Researcher: The target is a Sel1 repeat family protein from Spirochaetota.

Target sequence: MDKRVILFFLIPMFLFGGDLDDRKNSALKEADKYFQKKNWLKLLETAKNLSSWGEKEALKKVLDQAILLVMAKESEAGAYQLSTLYFKNGDLKNSLYWEKTAERIALKKKKNWKKS

Starting binder sequence: SEEEEGRESLKELFEIAKEKGMSKEEFFKYLEKVIEFVDEAGYQSEALKMIRKYFRKKGLSELGQQLAMIVDSMDDPESFKRAIERFIEEEEEE

Co-folded model of the target and the binder:
């Protein structure tokens, strides 16, 4: 009875603490790799994972990398995705900024896409 | 090369979709739906809004945002359609 109670408390605490730190550090290393390869889809997927894990400091670093790629490509959809991530994380000022940025990009590129 | 980048992005997105339990047949049906929006839209921003709206209603808003990013990365709708067609051909050969 005592051994089962001790095991129950020790196993969850040990796995939880260790897995969370390893998971975060692995994600940051992968984000650097995706950033260097200019792989914005994987970089933003990594940001979404960090957001869902509550890793706010790591998320900020990855979002700063994603911003550089989104602006280099002038991606309307990328800017909108940044806005969504900032909104889900309670940063309403940046969420609004990136929504307006997506609108500015859309207006700039409107004549570059024609249905003919 | 934008067409090749689009195909590579579709392969990566398909891997993510498979990890979340989506079948190849279901993923291909969603790609065909995106082509319909691209054909229907008068300009890029309209297509992106159609994509996001449709997938949000399906409970697949993340997939919709990623597909919109791929469409957004293409200079014109024909390049995107060719990227999808080539991706589908390659996946069915393997």
């Amino acid at each position: 009875m005592d051994k089962r109670v001790i095991l129950f408390f020790l196993i969850p605490m040990f796995l939880f603490g260790g897995d969370l730190d390893d998971r975060k550090n692995s994600a940051l290393k992968e984000a650097d790799k995706y950033f260097q390869k200019k792989n914005w889809l994987k970089l933003l997927e990594t940001a979404k994972n960090l957001s869902s894990w509550g890793e706010k400091e790591a998320l900020k670093k990855v979002l700063d990398q994603a911003i550089l790629l989104v602006m280099a490509k002038e991606s309307e959809a990328g800017a909108y995705q940044l806005s969504t991530l900032y909104f889900k994380n309670g940063d309403l000022k940046n969420s609004l900024y990136w929504e307006k940025t997506a609108e500015r990009i859309a207006l700039k590129k409107k004549k570059n896409w024609k249905k003919s | 090369s934008e067409e090749e980048e689009g195909r590579e992005s579709l392969k990566e997105l398909f891997e993510i979709a498979k990890e979340k339990g989506m079948s190849k047949e279901e993923f291909f049906k969603y790609l065909e739906k995106v082509i319909e929006f691209v054909d229907e839209a008068g300009y890029q921003s309209e297509a992106l809004k159609m994509i996001r709206k449709y997938f949000r209603k399906k409970g697949l808003s993340e997939l919709g945002q990623q597909l919109a990013m791929i469409v957004d990365s293409m200079d014109d709708p024909e390049s995107f359609k060719r990227a999808i067609e080539r991706f589908i051909e390659e996946e069915e050969e393997e």

Modeller: Every structure and binding outcome we discuss is computed rather than measured.

Researcher: I'm thinking about glycine 42 to serine for the binder. Worth it?

Modeller: Not for binding; no change is expected. In this binder loop, glycine only brushes the target's Trp113, Lys114 and Lys115, and serine is similarly peripheral. Nearby backbone hydrogen bonds shift from target Lys115 to Lys114. The starting design remains the parent sequence, the best so far, against which we compare each new design.

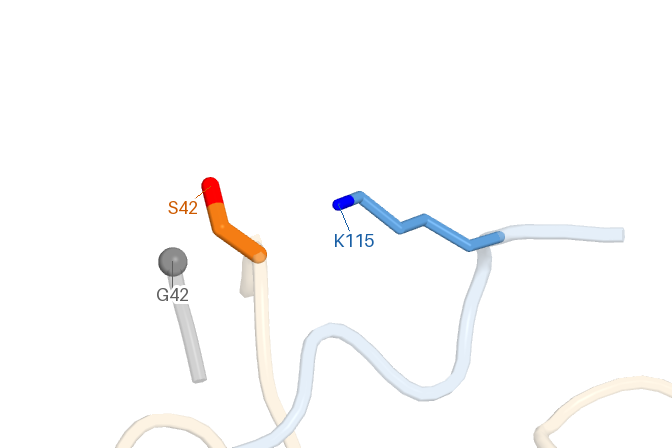
Glycine 42 to serine near target Lys115, with the old side chain gray, the new one orange and target residues blue, as in all close-ups. These views use one predicted model apiece and draw its polar contacts as dashes; the text goes by what most predictions agree on, which may be fewer bonds.

Researcher: Would you expect alanine 68 to leucine to destabilise the complex?

Modeller: Yes, it is likely destabilised. Ala68, in the binder's fourth helix, lies just within reach of target Ala77. The leucine design has no reliable modelled placement, so I can only infer that there is too little room for it. Alanine stays.

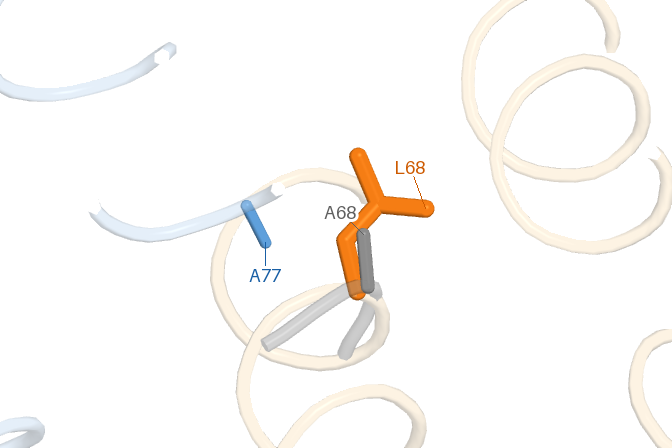
Alanine 68 to leucine, with target Ala77.

Researcher: Does the glutamate 5 to tryptophan design show enhanced affinity over the parent sequence?

Modeller: No, predicted affinity is diminished. Glu5, in the binder's first helix, forms a salt bridge with target Lys73. Tryptophan cannot supply that negative charge and adds bulk. Either could matter, but the resulting arrangement is too uncertain to tell, and the edit is dropped.

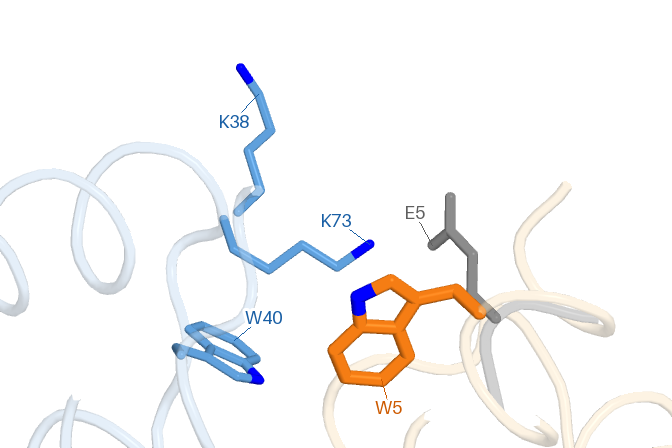
Glutamate 5 to tryptophan, with target Lys38, Trp40 and Lys73.

Researcher: Is glutamate 62 to aspartate worth making?

Modeller: Probably, yes. A gain in binding is predicted. Glu62, in the binder's fourth helix, lies against target Lys48 and forms a salt bridge with it. Aspartate keeps both interactions and also pairs with target Lys88, so the shorter side chain seems to place its charge better between the lysines. This design becomes the parent sequence.

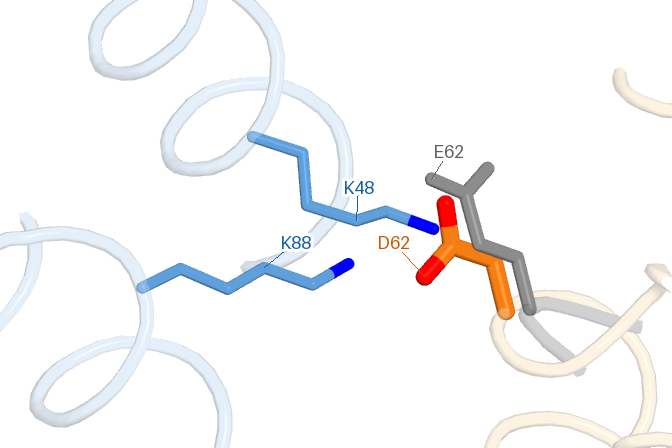
Glutamate 62 to aspartate, with target Lys48 and Lys88.

Researcher: Would glycine 42 to lysine destabilise the complex?

Modeller: No, stability likely stays the same. Like glycine, lysine only grazes target Trp113 and Lys114 from the loop. Elsewhere, binder Ser45 loses a hydrogen bond to target Glu76, while binder Asp72 no longer crowds that same negative residue. Those effects may offset each other. Glycine is retained.

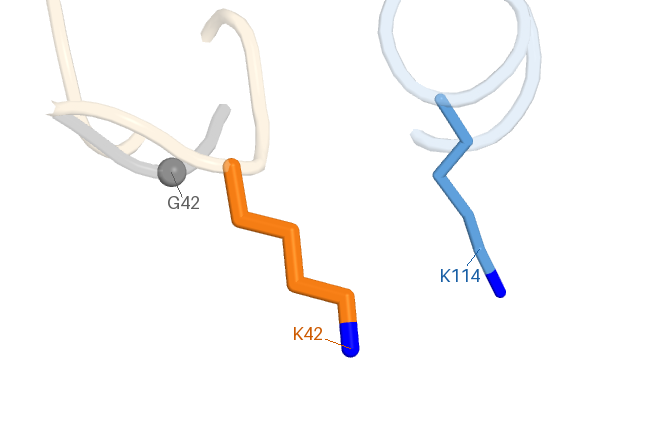
Glycine 42 to lysine, with target Lys114.

Researcher: Does combining valine 38 to tyrosine, alanine 41 to phenylalanine and aspartate 72 to threonine enhance affinity?

Modeller: No, predicted affinity is greatly diminished. In the parent sequence, Val38 in the second helix rests against target Trp113, and Ala41 in the following loop makes a backbone hydrogen bond to target Lys114. Asp72, in the fourth helix, hydrogen-bonds to target Ser75 and the backbone of Glu76 and Ala77. The new design has no dependable modelled position, and no single edit can be blamed. None is kept.

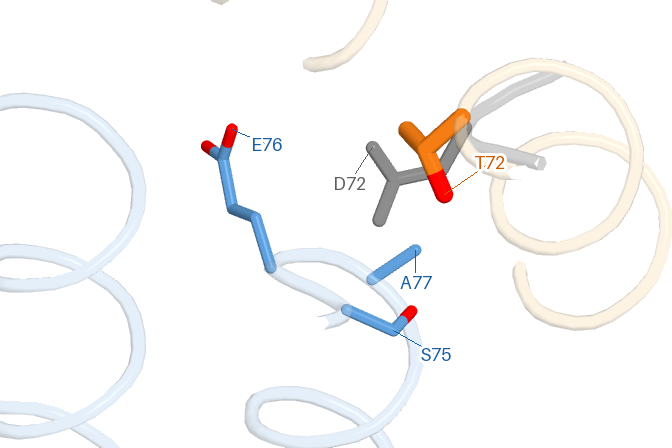
Aspartate 72 to threonine, with the variant laid onto the earlier design's pose beside target Ser75, Glu76 and Ala77.

Researcher: How about serine 45 to tyrosine? Worth it?

Modeller: Probably not; binding is predicted to fall. Ser45, in the binder's third helix, hydrogen-bonds to target Glu76. Tyrosine leans against target Lys110 instead, and the neighbouring binder loop rearranges its contacts. That hydrogen bond also vanishes in the Lys42 design without a net cost, so the ring's bulk may be part of the problem. Serine stays.

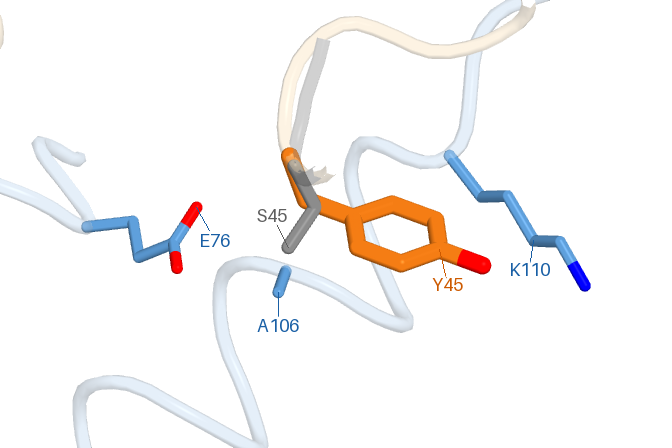
Serine 45 to tyrosine, with target Glu76, Ala106 and Lys110.

Researcher: Would you expect tyrosine 43 to tryptophan to destabilise the complex?

Modeller: No, stability is predicted to hold steady. In the parent sequence, this loop tyrosine skims target Lys111 and Trp113. Tryptophan settles against target Lys110, while binder Ala41 loses its backbone bond to target Lys114. The larger ring apparently trades one contact for another, and we keep tyrosine.

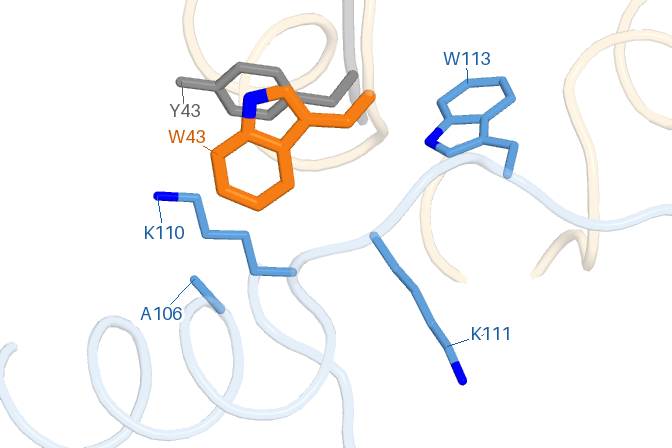
Tyrosine 43 to tryptophan, with target Ala106, Lys110, Lys111 and Trp113.

Researcher: Does aspartate 72 to methionine enhance affinity?

Modeller: No, computed affinity drops sharply, and the binder cannot be placed with confidence. Asp72 sits where a target helix begins, bonding to Ser75 and the backbone of Glu76 and Ala77. Aspartate is well suited to capping the exposed amide groups at a helix start, and methionine cannot replace those bonds. That role probably outweighs repulsion from target Glu76. Asp72 stays.

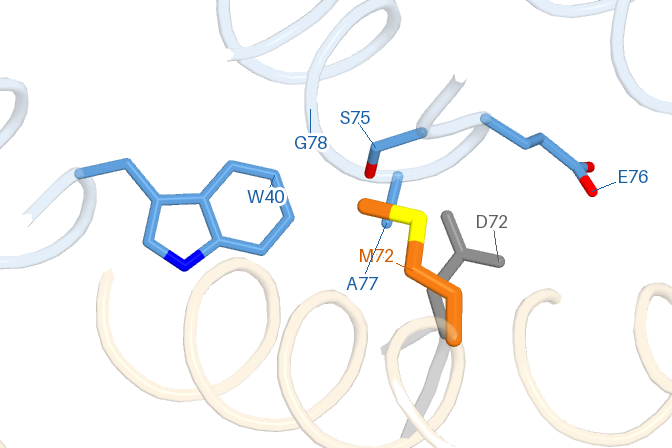
Aspartate 72 to methionine, with the variant laid onto the earlier design's pose beside target Trp40, Ser75, Glu76, Ala77 and Gly78.

Researcher: I'm considering glutamate 12 to valine. Worth it?

Modeller: Probably, yes. A large gain in binding is predicted. Glu12, in the binder's first helix, hydrogen-bonds to target Asn39. Valine gives that up and nestles against target Leu41 and Lys42. Covering the leucine and the hydrocarbon stem of the lysine is plausibly worth more than a polar bond that competes with water. Val12 joins the parent sequence.

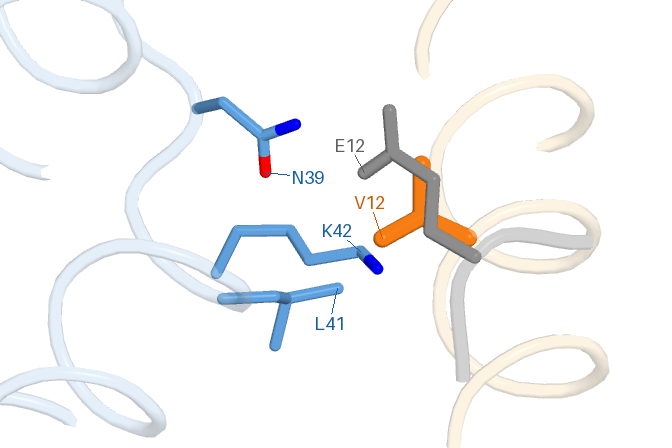
Glutamate 12 to valine, with target Asn39, Leu41 and Lys42.

Researcher: Would glutamine 65 to leucine destabilise the complex?

Modeller: No, it is likely stabilised. Gln65, in the binder's fourth helix, lies against target Gln81 and hydrogen-bonds to Thr84. Leucine keeps the Gln81 contact without the bond, and binder Arg52 gains a salt bridge to target Glu76. The benefit could come from burying a nonpolar side chain, from that new bridge, or both. We carry Leu65 forward.

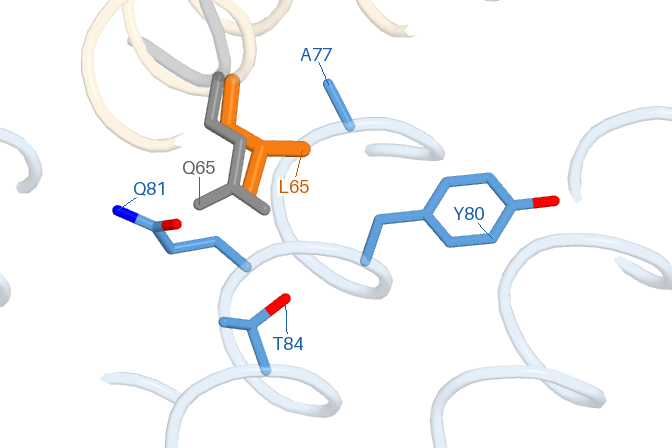
Glutamine 65 to leucine, with target Ala77, Tyr80, Gln81 and Thr84.

Researcher: Does aspartate 75 to glutamate show enhanced affinity over the parent sequence?

Modeller: No, predicted affinity is comparable. Asp75, in the loop after the binder's fourth helix, has only glancing contact with target Trp113. The longer glutamate also comes near target Lys111 but forms no salt bridge. The edit is not adopted.

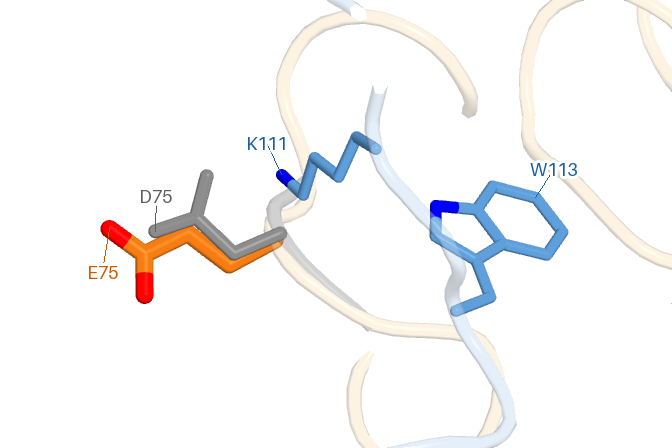
Aspartate 75 to glutamate, with target Lys111 and Trp113.

Researcher: Is glycine 42 to isoleucine worth it?

Modeller: Not for binding; no change is expected. Gly42 has no consistent target contact in the current parent sequence. With isoleucine, the loop forms backbone-to-backbone hydrogen bonds with target Trp113 and Lys114, and binder Tyr43 meets target Asn112. These extra contacts bring no computed benefit, for reasons the structure leaves unclear. Glycine remains.

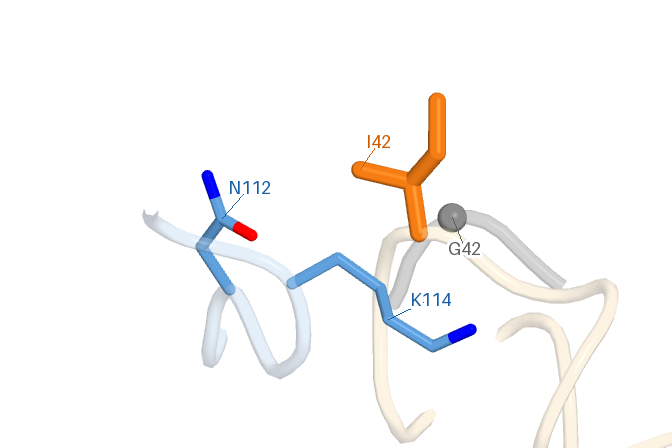
Glycine 42 to isoleucine, with target Asn112 and Lys114.

Researcher: Would you expect valine 38 to glutamate to destabilise the complex?

Modeller: Yes, it is likely destabilised severely. Both side chains lie against target Trp113 from the binder's second helix, so a lost contact is not the explanation. Binder Gln44, Ala47, Val71 and Pro77 also surround that ring in the starting design. I infer that a charge is costly in this largely nonpolar pocket. Valine is kept.

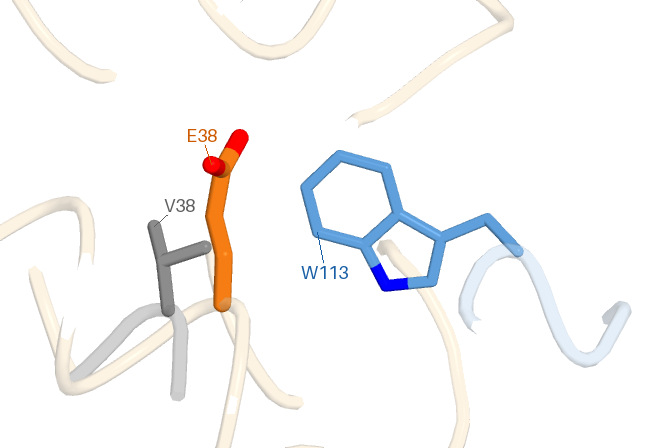
Valine 38 to glutamate, with target Trp113.

Researcher: Does leucine 13 to phenylalanine enhance affinity?

Modeller: No, predicted affinity is much lower. Leu13, in the binder's first helix, only just reaches target Leu41. Phenylalanine presses against target Glu45, while binder Val12 loses its hold on target Leu41 and Lys42, and binder Ile16 leaves target Glu45. The ring seems to push the helix out of place, and new contacts elsewhere, including binder Glu2 with target Lys73, do not compensate. Leucine stays.

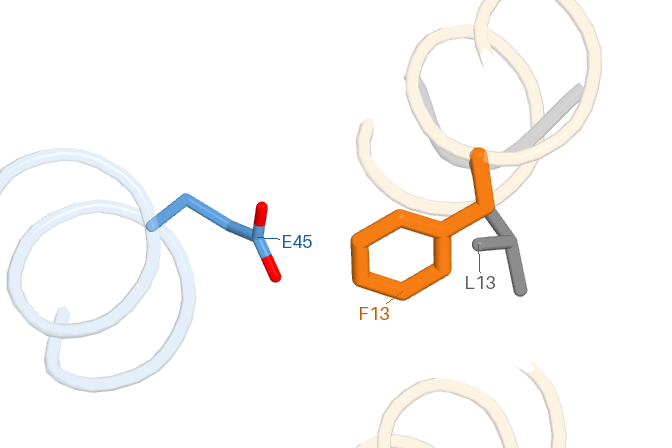
Leucine 13 to phenylalanine, with the old binder laid onto the new pose beside target Glu45.

Researcher: What about aspartate 75 to asparagine? Worth it?

Modeller: Not for binding; the prediction is essentially unchanged. Asparagine brushes target Trp113 just as aspartate does, suggesting that this loop position's charge matters little here. The parent sequence stands.

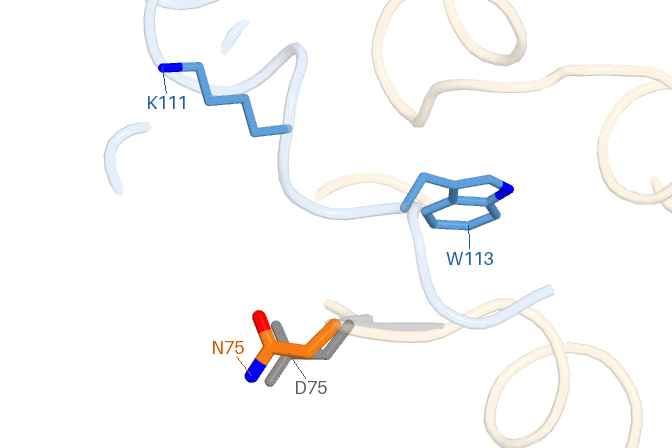
Aspartate 75 to asparagine, with target Lys111 and Trp113.

Researcher: Would serine 9 to aspartate, glutamine 66 to aspartate and methionine 74 to histidine together destabilise the complex?

Modeller: No, it is likely stabilised. In the binder's first helix, Ser9 only grazes target Leu41, whereas Asp9 rests against it and hydrogen-bonds to target Trp40. In the fourth helix, Asp66 keeps the glutamine's contact with target Leu41 and gains a salt bridge to Lys48 and a hydrogen bond to Gln81, though its bond to Glu45 gives way to like-charge proximity. In the next loop, His74 lightly touches target Trp113, where methionine had no stable contact.

The salt bridges from binder Asp62 to target Lys48 and binder Arg52 to target Glu76 disappear. No edit can be credited individually, and all three are kept.

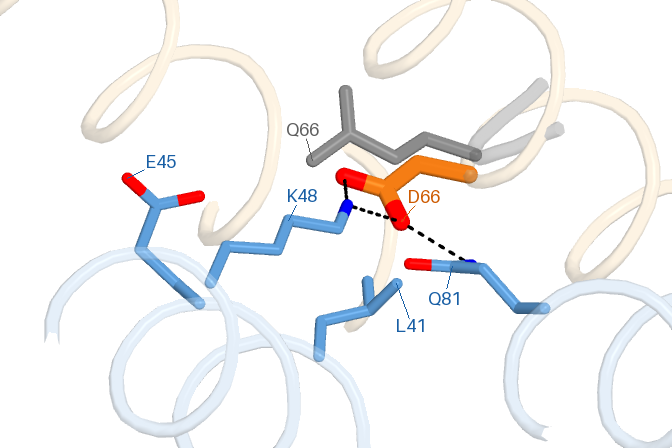
Glutamine 66 to aspartate, with target Leu41, Glu45, Lys48 and Gln81.

Researcher: Which design is best overall?

Modeller: That last one, carrying Asp9, Val12, Asp62, Leu65, Asp66 and His74. It is predicted to bind far better than the starting design, with a confidently modelled interface.

Final binder sequence: SEEEEGREDLKVLFEIAKEKGMSKEEFFKYLEKVIEFVDEAGYQSEALKMIRKYFRKKGLSDLGLDLAMIVDSHDDPESFKRAIERFIEEEEEE

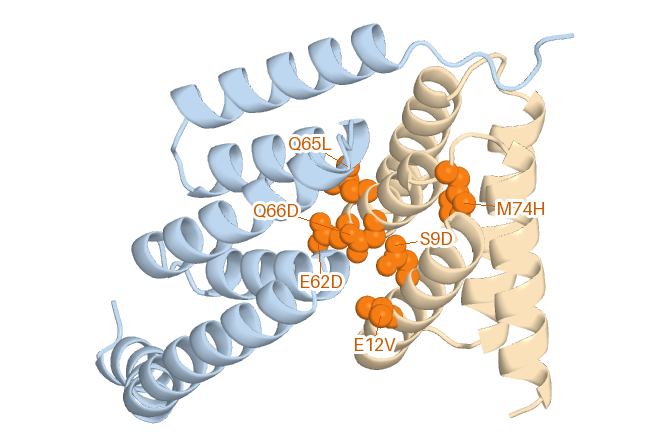
The final complex, with the target pale blue, the binder pale orange and side chains that differ from the start as orange spheres.

Researcher: So what does this target want from a binder?

Modeller: The predictions favor nonpolar cover over two regions. Around target Trp40, Leu41 and the nearby Gln81, binder Val12, Ile16, Leu65, Met69 and Ile70 supply it. Target Trp113 sits among binder Val38, Gln44, Ala47, Val71 and Pro77. Of these positions, the edits support valine at 12 and 38 and leucine at 65; the others rest on modelled contacts alone.

They also favor well-placed acids on the binder: Asp72 at the helix start beside target Ser75, Glu5 opposite target Lys73, and aspartate at 62 near target Lys48. Asp9 and Asp66 add polar bonds, but are supported only as part of a combined edit.

They disfavor a negative charge at binder position 38, loss of the hydrogen bonding at 72, and bulkier side chains at 13, 45 and 68. Binder loop positions 42, 43 and 75 tolerate the substitutions tried but offer no predicted gain.